Side-chain swaps in a minibinder against a DUF1820 protein

The target, a DUF1820 domain-containing protein from a Gammaproteobacteria bacterium, poses a problem of mixed chemistry. Its site sets aromatic and aliphatic side chains among acids, amides and an arginine, so a binder has to cover greasy surface without stranding polar groups away from water. The starting design is a 90-residue minibinder.

Target sequence: MADDKKHVYRIYFHNQGQIYEVYAHSIYQSDLYGFVEIEDYVFGEKSQMVIDPSEDKLRTEFAGVQRSFIPIHAIVRVDEVEKEGTAKITDSAGATVTPFPLPMPDKKG

Starting binder sequence: DSLFIVMSTEESRSRGEITISATVRIRAGGQEELVFLLANRDEFTRSLQSASARVVRRKMRRAAGEPVEVEPVASEQLSDNEFRFTFRVR

Computed backbone of the complex, before any changes:
Amino acid sequence: MADDKKHVYRIYFHNQGQIYEVYAHSIYQSDLYGFVEIEDYVFGEKSQMVIDPSEDKLRTEFAGVQRSFIPIHAIVRVDEVEKEGTAKITDSAGATVTPFPLPMPDKKG
Amino acid sequence: DSLFIVMSTEESRSRGEITISATVRIRAGGQEELVFLLANRDEFTRSLQSASARVVRRKMRRAAGEPVEVEPVASEQLSDNEFRFTFRVR
């Protein structure tokens, strides 16, 4: 079986009163208790040319970052999608964080 | 507001040894979260180092195509929100 497709995940999480929408190839439970790991962010490199201040801010904020550890209770939702979209920041306007269930120890990153 | 942690790694080769330096930064979080971390600093630091070692091992195993051994050799706190862990890889 030759499956060359990389998975693309669309991840929403709370940060500083805003909701970050980002795209990455991997997200999984961390050995760091209460966190998930996001690996291989997708910005700009694979998108069409898009003039979007939010994406540009996020690209700069995550420049050089190979991996993020996000508290599981900050994750709003995770979707597997066919291809990346434009990363965005929007106001959360009183949104409530809905935590994922705590993961069992399983896979090492 | 929640805090989250970002990591970057750099590889260095010297005298036949491979050394990986993982820089870990705590980003975003309220004052309460930071106070909690500082109150539990030793345990939190050990957990960060362990998680970092797993990241390094996975990355180096993928690059080498075979299992590697990862040994922590240094742990330092660069600032209130920044740590560096150094590993030897064989």

All structures and binding changes here come from a model's predictions, and none is measured. Target residues are always labelled as such; all others belong to the binder.

1. Asp1Tyr, Phe4Asp and Arg27Trp change the N-terminal loop, first strand and second strand. The starting design has no reliable placement on the target, so its residues have no assignable contacts. The predicted binding call is a loss. The mutant is not reliably placed either, leaving the cause open, and the start remains the best design so far.

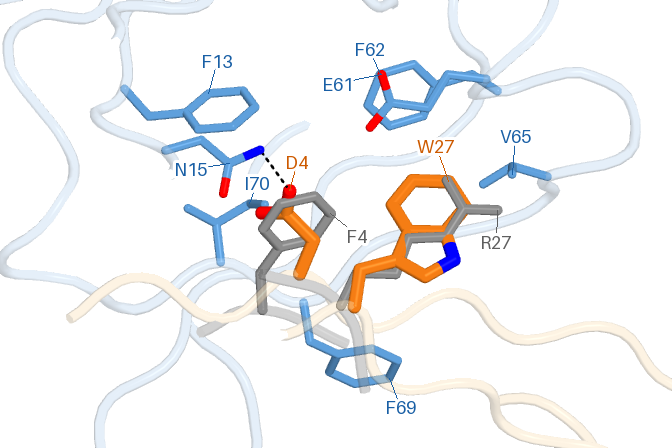
Phe4Asp and Arg27Trp are shown with target residues including Glu61, Phe62 and Ile70, with old side chains gray, new ones orange and target residues blue. These views use one predicted model apiece and draw its polar contacts as dashes; a bond that most other predictions lack is treated as absent in the text.

2. Thr9Gln and Ala28Met lengthen side chains on the first and second strands, while Arg54Leu removes a charge from the first helix. From what the model says, the set likely has little effect on binding. No dependable pose emerges, and the swaps are dropped.

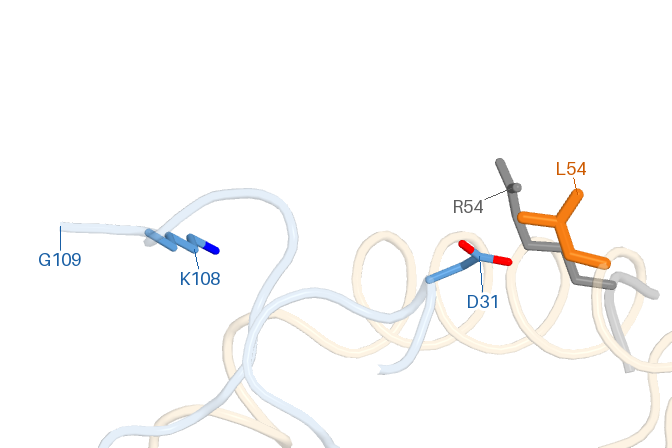
Arg54Leu is shown with target Asp31, Lys108 and Gly109.

3. Ser2Trp in the N-terminal loop joins Val55Gln and Arg58Phe in the first helix. If these swaps are made, binding is predicted to be poorer. The placement stays uncertain, so contacts cannot explain the decline, and the start stands.

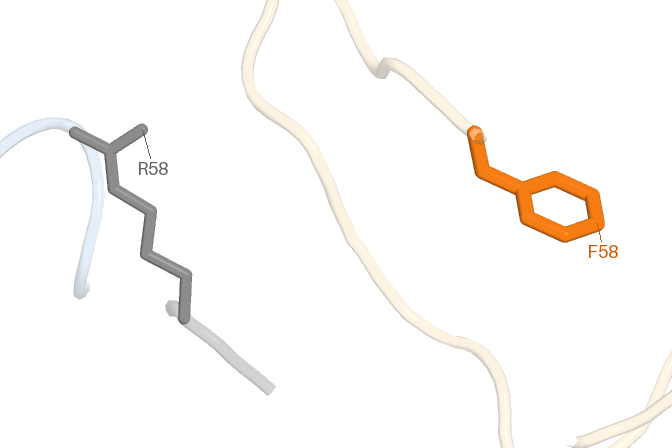
Arg58Phe is shown with the old binder overlaid on the new pose and no target residue near enough to draw.

4. Leu3Ile moves a side-chain branch closer to the backbone of the first strand. Benchmarked against the best design so far, the mutant ranks about equally for predicted binding. It has no trustworthy pose and is not kept.

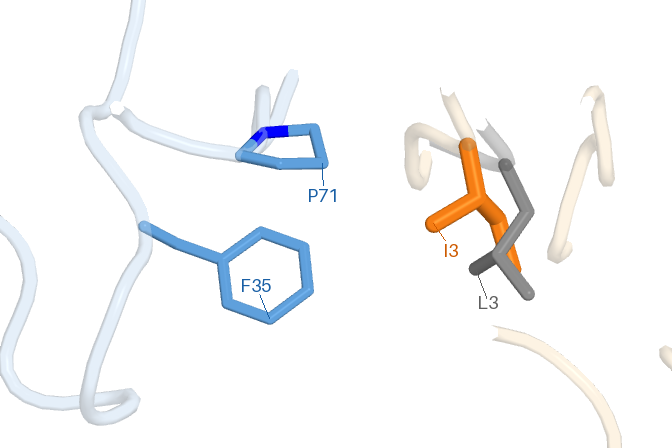
Leu3Ile is shown with target Phe35 and Pro71.

5. Lys59Arg keeps a positive charge on the first helix but spreads it over a guanidinium group. The computed binding call is essentially no change. Contacts remain unassignable, and the start is retained.

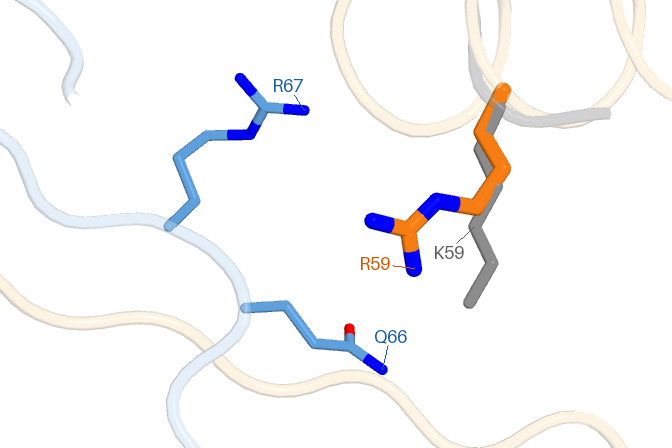
Lys59Arg is shown with target Gln66 and Arg67.

6. Gly29Ala adds a methyl group to the second strand. According to the model, it likely leaves binding about where it is. The pose is still unresolved, and the mutant is set aside.

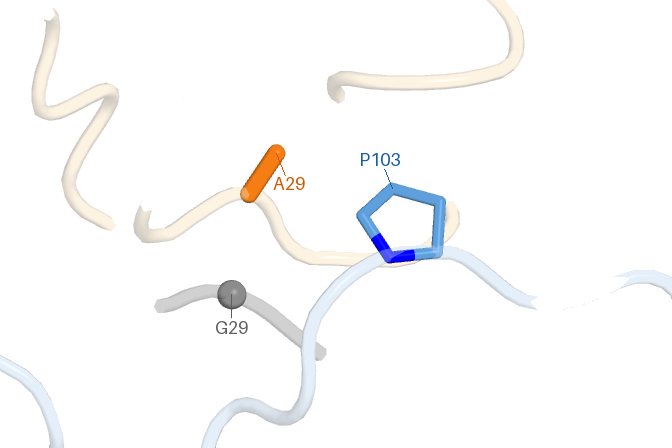
Gly29Ala is shown with target Pro103.

7. Thr9Ser trims the first strand, while Leu48Asn and Arg57Trp alter the polarity of the first helix. With these swaps, binding is expected to be poorer. No credible interface is available to show why, and none is kept.

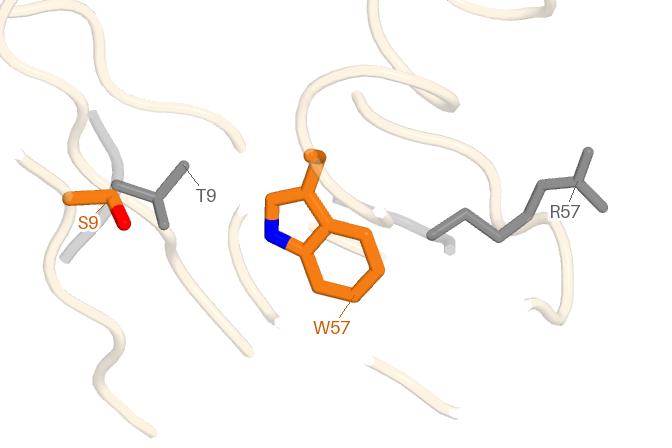
Thr9Ser and Arg57Trp are shown with the old binder overlaid on the new pose and no target residue within drawing range.

8. Phe44Met replaces a ring on the first helix with a flexible thioether chain. Against the best design so far, predicted binding ranks roughly level. The binder still lacks a settled position, and the start stays.

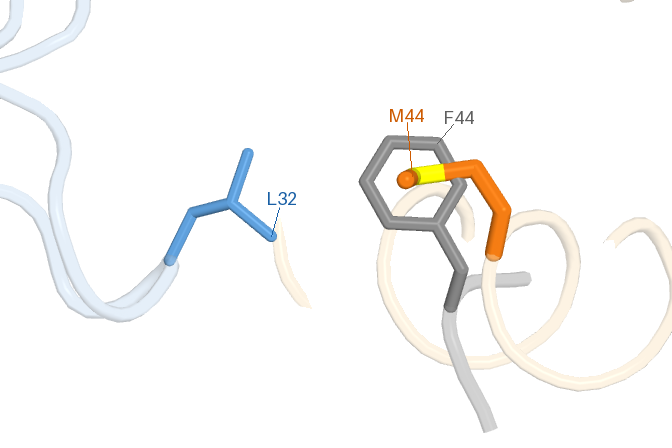
Phe44Met is shown with target Leu32.

9. Gly29Ala on the second strand joins Arg54Ala and Lys59Arg on the first helix, again with no earlier contacts to compare. The predicted binding call is a large gain, and this mutant becomes the best design so far. A pose now emerges: Ala54 rests against target Asp31, Ala29 grazes target Gln16, and Arg59 brushes target Gln66. A short side chain at 54 may let the helix approach the target. The other two swaps each do little alone, but Arg54Ala is not tested alone, so the gain belongs to the combination.

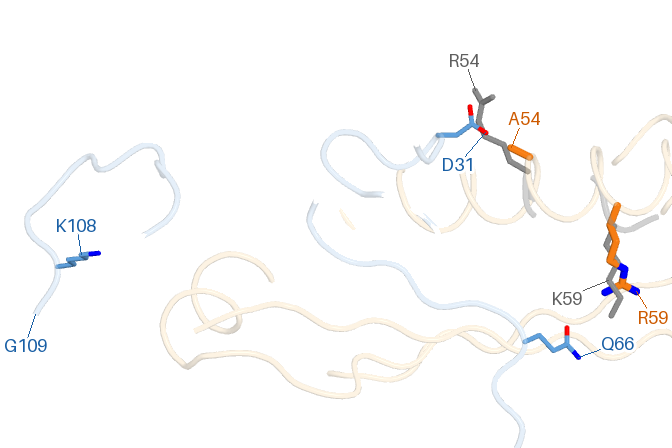
Arg54Ala and Lys59Arg are shown with target Asp31, Gln66, Lys108 and Gly109.

10. Val55Ala shrinks a helix residue that lies against target Arg67. From what the model says, it likely enhances binding, and it is carried forward. Ala55 keeps that contact, while Arg59 gains salt bridges to target Glu39 and Asp40 and packing against target Gln66. Ser8 packing and a Thr9 backbone hydrogen bond, both with target Gln66, are lost, as is Leu48 packing against target Leu32. The smaller side chain plausibly lets this end of the helix settle toward the acidic pair.

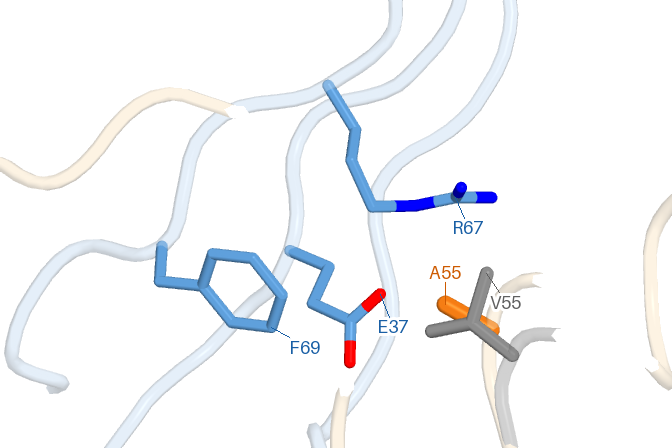
Val55Ala is shown with target Glu37, Arg67 and Phe69.

11. Gly30Asp changes a loop residue that skims target Gln16. On the helix, Leu48Phe enlarges a residue lightly touching target Leu32, and Ala54Leu enlarges one seated against target Asp31. If all three are made, binding is predicted to be far poorer, so they are discarded. Asp30 finds no lasting partner, Phe48 meets target Leu32 and Phe69, and Leu54 stays on target Asp31. However, Ala51 loses its packing against target Asp31, and Ser2 its hydrogen bond to the backbone of target Gln16. Added bulk may prop the helix away, though this mutant cannot apportion the blame.

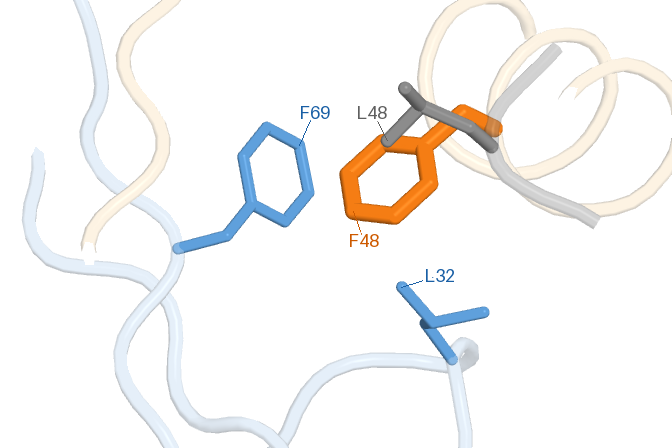
Leu48Phe is shown with target Leu32 and Phe69.

12. Asp1Ser removes an N-terminal carboxylate that only grazes target Gln16. Compared with the best design so far, the mutant ranks about equally for modelled binding and is not adopted. Ser1 brushes target His73 instead, and trading one marginal contact for another probably matters little.

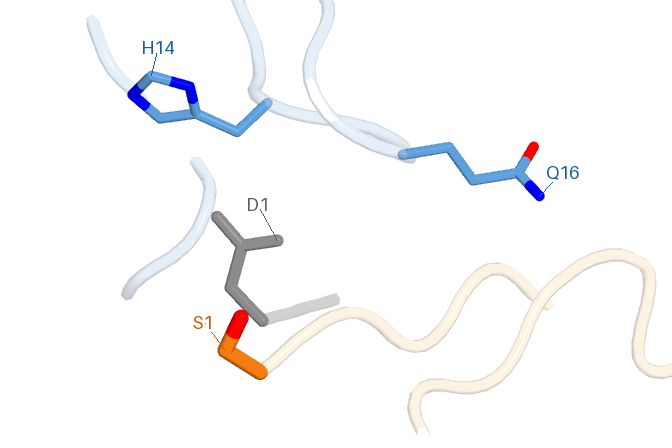
Asp1Ser is shown with target His14 and Gln16.

13. Met7Arg changes a first-strand residue that lies against target Arg67 and Phe69 and makes backbone-to-backbone hydrogen bonds with target Gln66 and Arg67. The computed binding call is a large loss, and Met7 stays. Arg7 gives up those contacts and sits near the positive charge of target Arg67. The pose shifts: Phe44 and Ser47 meet target Leu32, and Ser50 hydrogen-bonds to target Asp31, while Ser2, Val6 and Ala51 lose their contacts with target Gln16, Val65 and Asp31, respectively. Charge repulsion likely disrupts the strand pairing.

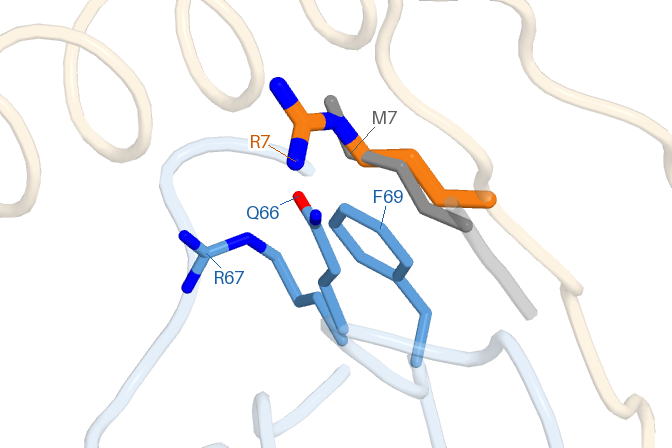
Met7Arg is shown with target Gln66, Arg67 and Phe69.

14. Val6Ile adds one carbon to a first-strand side chain resting on target Val65. The model indicates that this likely diminishes binding, so Val6 is kept. Ile6 touches the same partner, and the contacts do not explain the loss; the space may simply suit valine better.

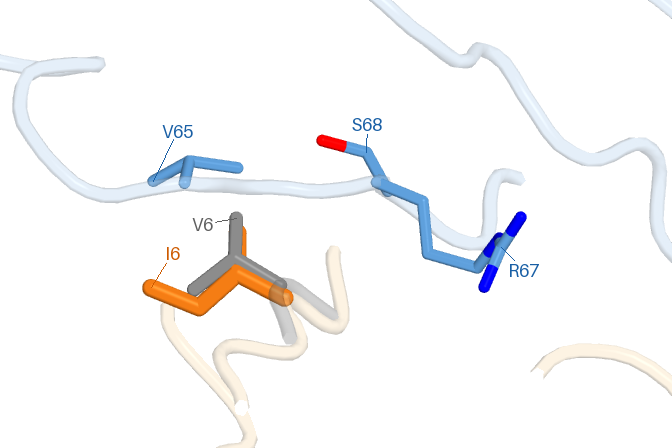
Val6Ile is shown with target Val65, Arg67 and Ser68.

15. Ser47Phe puts a ring at a helix position that just reaches target Leu32. With this swap, binding is expected to be much poorer, and Ser47 is retained. The binder can no longer be placed with confidence. Crowding between helix and target is a possible cause, but there are no contacts to confirm it.

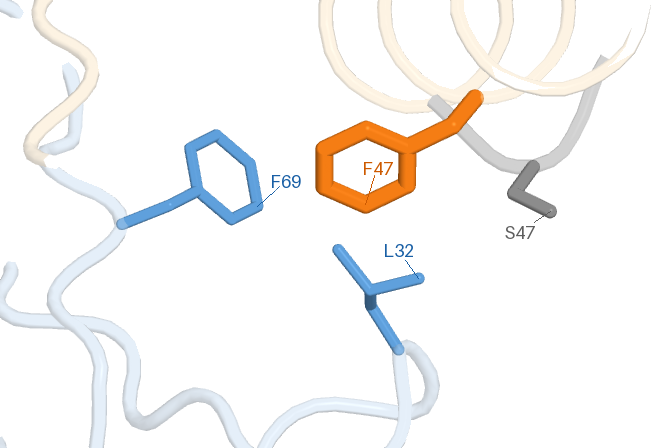
Ser47Phe is shown with target Leu32 and Phe69.

16. Leu48Phe, now alone, replaces the helix leucine that brushes target Leu32. Benchmarked against the best design so far, it ranks far lower for predicted binding and is dropped. Phe48 presses against target Leu32, but Ser2 loses its hydrogen bond to target Gln16, Ala51 its packing against target Asp31, and Arg59 its salt bridge to target Glu39. Arg58 also comes near the like charge of target Arg67. The ring seems to gain local packing by unsettling the wider interface, which could also account for mutant 11.

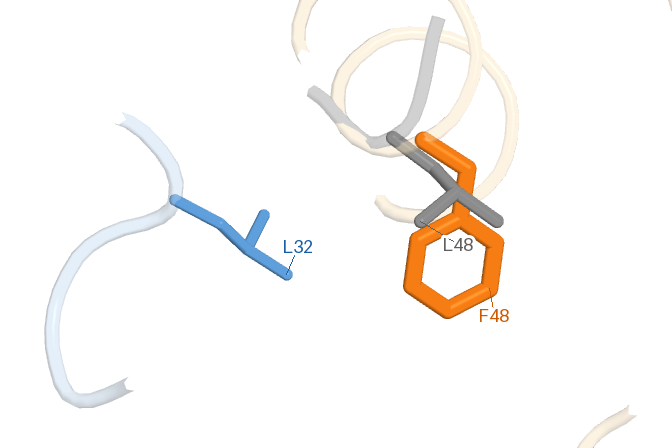
Leu48Phe is shown with target Leu32.

17. Phe4Leu changes a first-strand residue that contacts target Asn15, Phe62, Ser68 and Ile70. The predicted binding call is a gain, and the swap is carried forward. Leu4 keeps only the hydrophobic partners, target Phe62 and Ile70. Ser2 picks up packing against target Asn15, while Arg62 loses a salt bridge to target Asp40. Leucine may fit this greasy patch more comfortably than the rigid ring, despite touching less of the target.

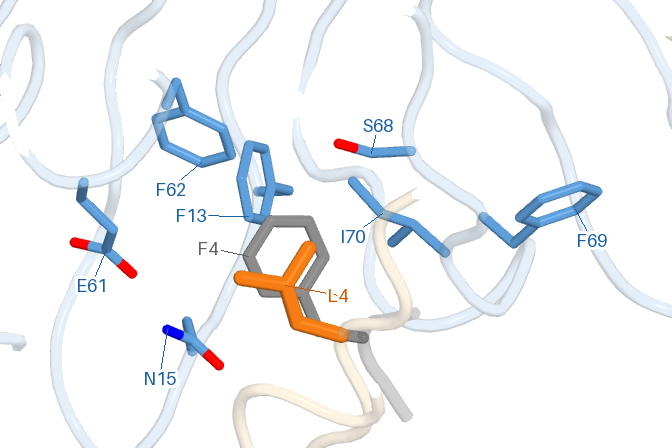
Phe4Leu is shown with target residues including Asn15, Phe62, Ser68 and Ile70.

18. Ser8Asn alters a first-strand residue that skims target Gly64 and Gln66, while Glu32Asp and Arg59Gln alter helical positions. Glu32 has no consistent target contact; Arg59 forms salt bridges to target Glu39 and Asp40 and lies against target Gln66, near target Arg67. From what the model says, the set likely diminishes binding, and it is not kept. Asn8 hydrogen-bonds to the backbone of target Gly64, Asp32 remains unengaged, and Arg58 gains a salt bridge to target Glu37. Gln59 only grazes target Gln66 and Arg67. Losing the Arg59 salt bridges is a plausible cause, though that swap is not isolated.

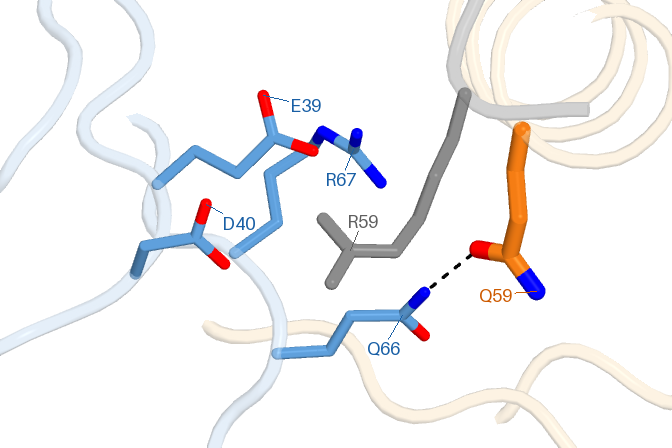
Arg59Gln is shown with target Glu39, Asp40, Gln66 and Arg67.

The best design overall is mutant 17, carrying Phe4Leu, Gly29Ala, Arg54Ala, Val55Ala and Lys59Arg. It ranks far above the start for predicted binding, and its interface is modelled with confidence.

Final binder sequence: DSLLIVMSTEESRSRGEITISATVRIRAAGQEELVFLLANRDEFTRSLQSASAAAVRRRMRRAAGEPVEVEPVASEQLSDNEFRFTFRVR

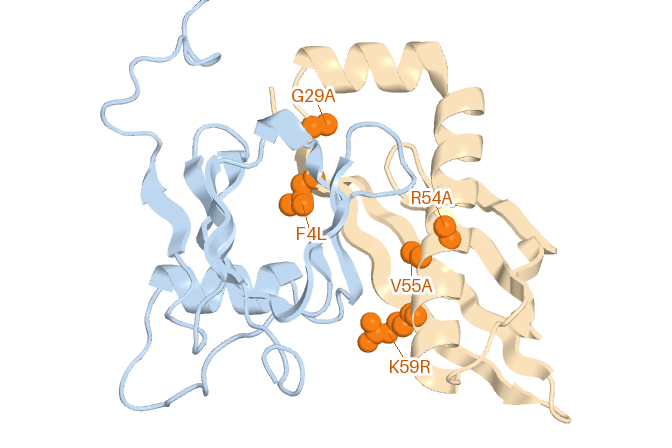
The final complex is shown with the target pale blue, the binder pale orange and side chains that differ from the start as orange spheres.

The predictions favor a binder that pairs a strand with the target and lays a helix alongside. On the strand, the backbone of Ile5 bonds to that of target Phe69, and the backbone of Met7 to those of target Gln66 and Arg67. Moderately sized hydrophobic side chains surround this pairing: Leu3 on target Phe35 and Pro71, Leu4 on target Phe62 and Ile70, Val6 on target Val65, and Met7 on target Arg67 and Phe69. Leucine is preferred to phenylalanine at 4, and valine to isoleucine at 6. Ser2, Thr9 and Arg27 add hydrogen bonds to target Gln16, Gln66 and Glu61, respectively.

On the helix, the predictions favor a face of small side chains, with Ala51 and Ala54 against target Asp31 and Ala55 against target Arg67, though only position 55 is tested alone. Arginines follow: Arg58 lies on target Tyr28, Arg59 pairs with target Glu39 and Asp40, and Arg62 with target Glu39. The predictions argue most strongly against arginine at 7, beside target Arg67, and against phenylalanine at 47 or 48, where the helix passes target Leu32.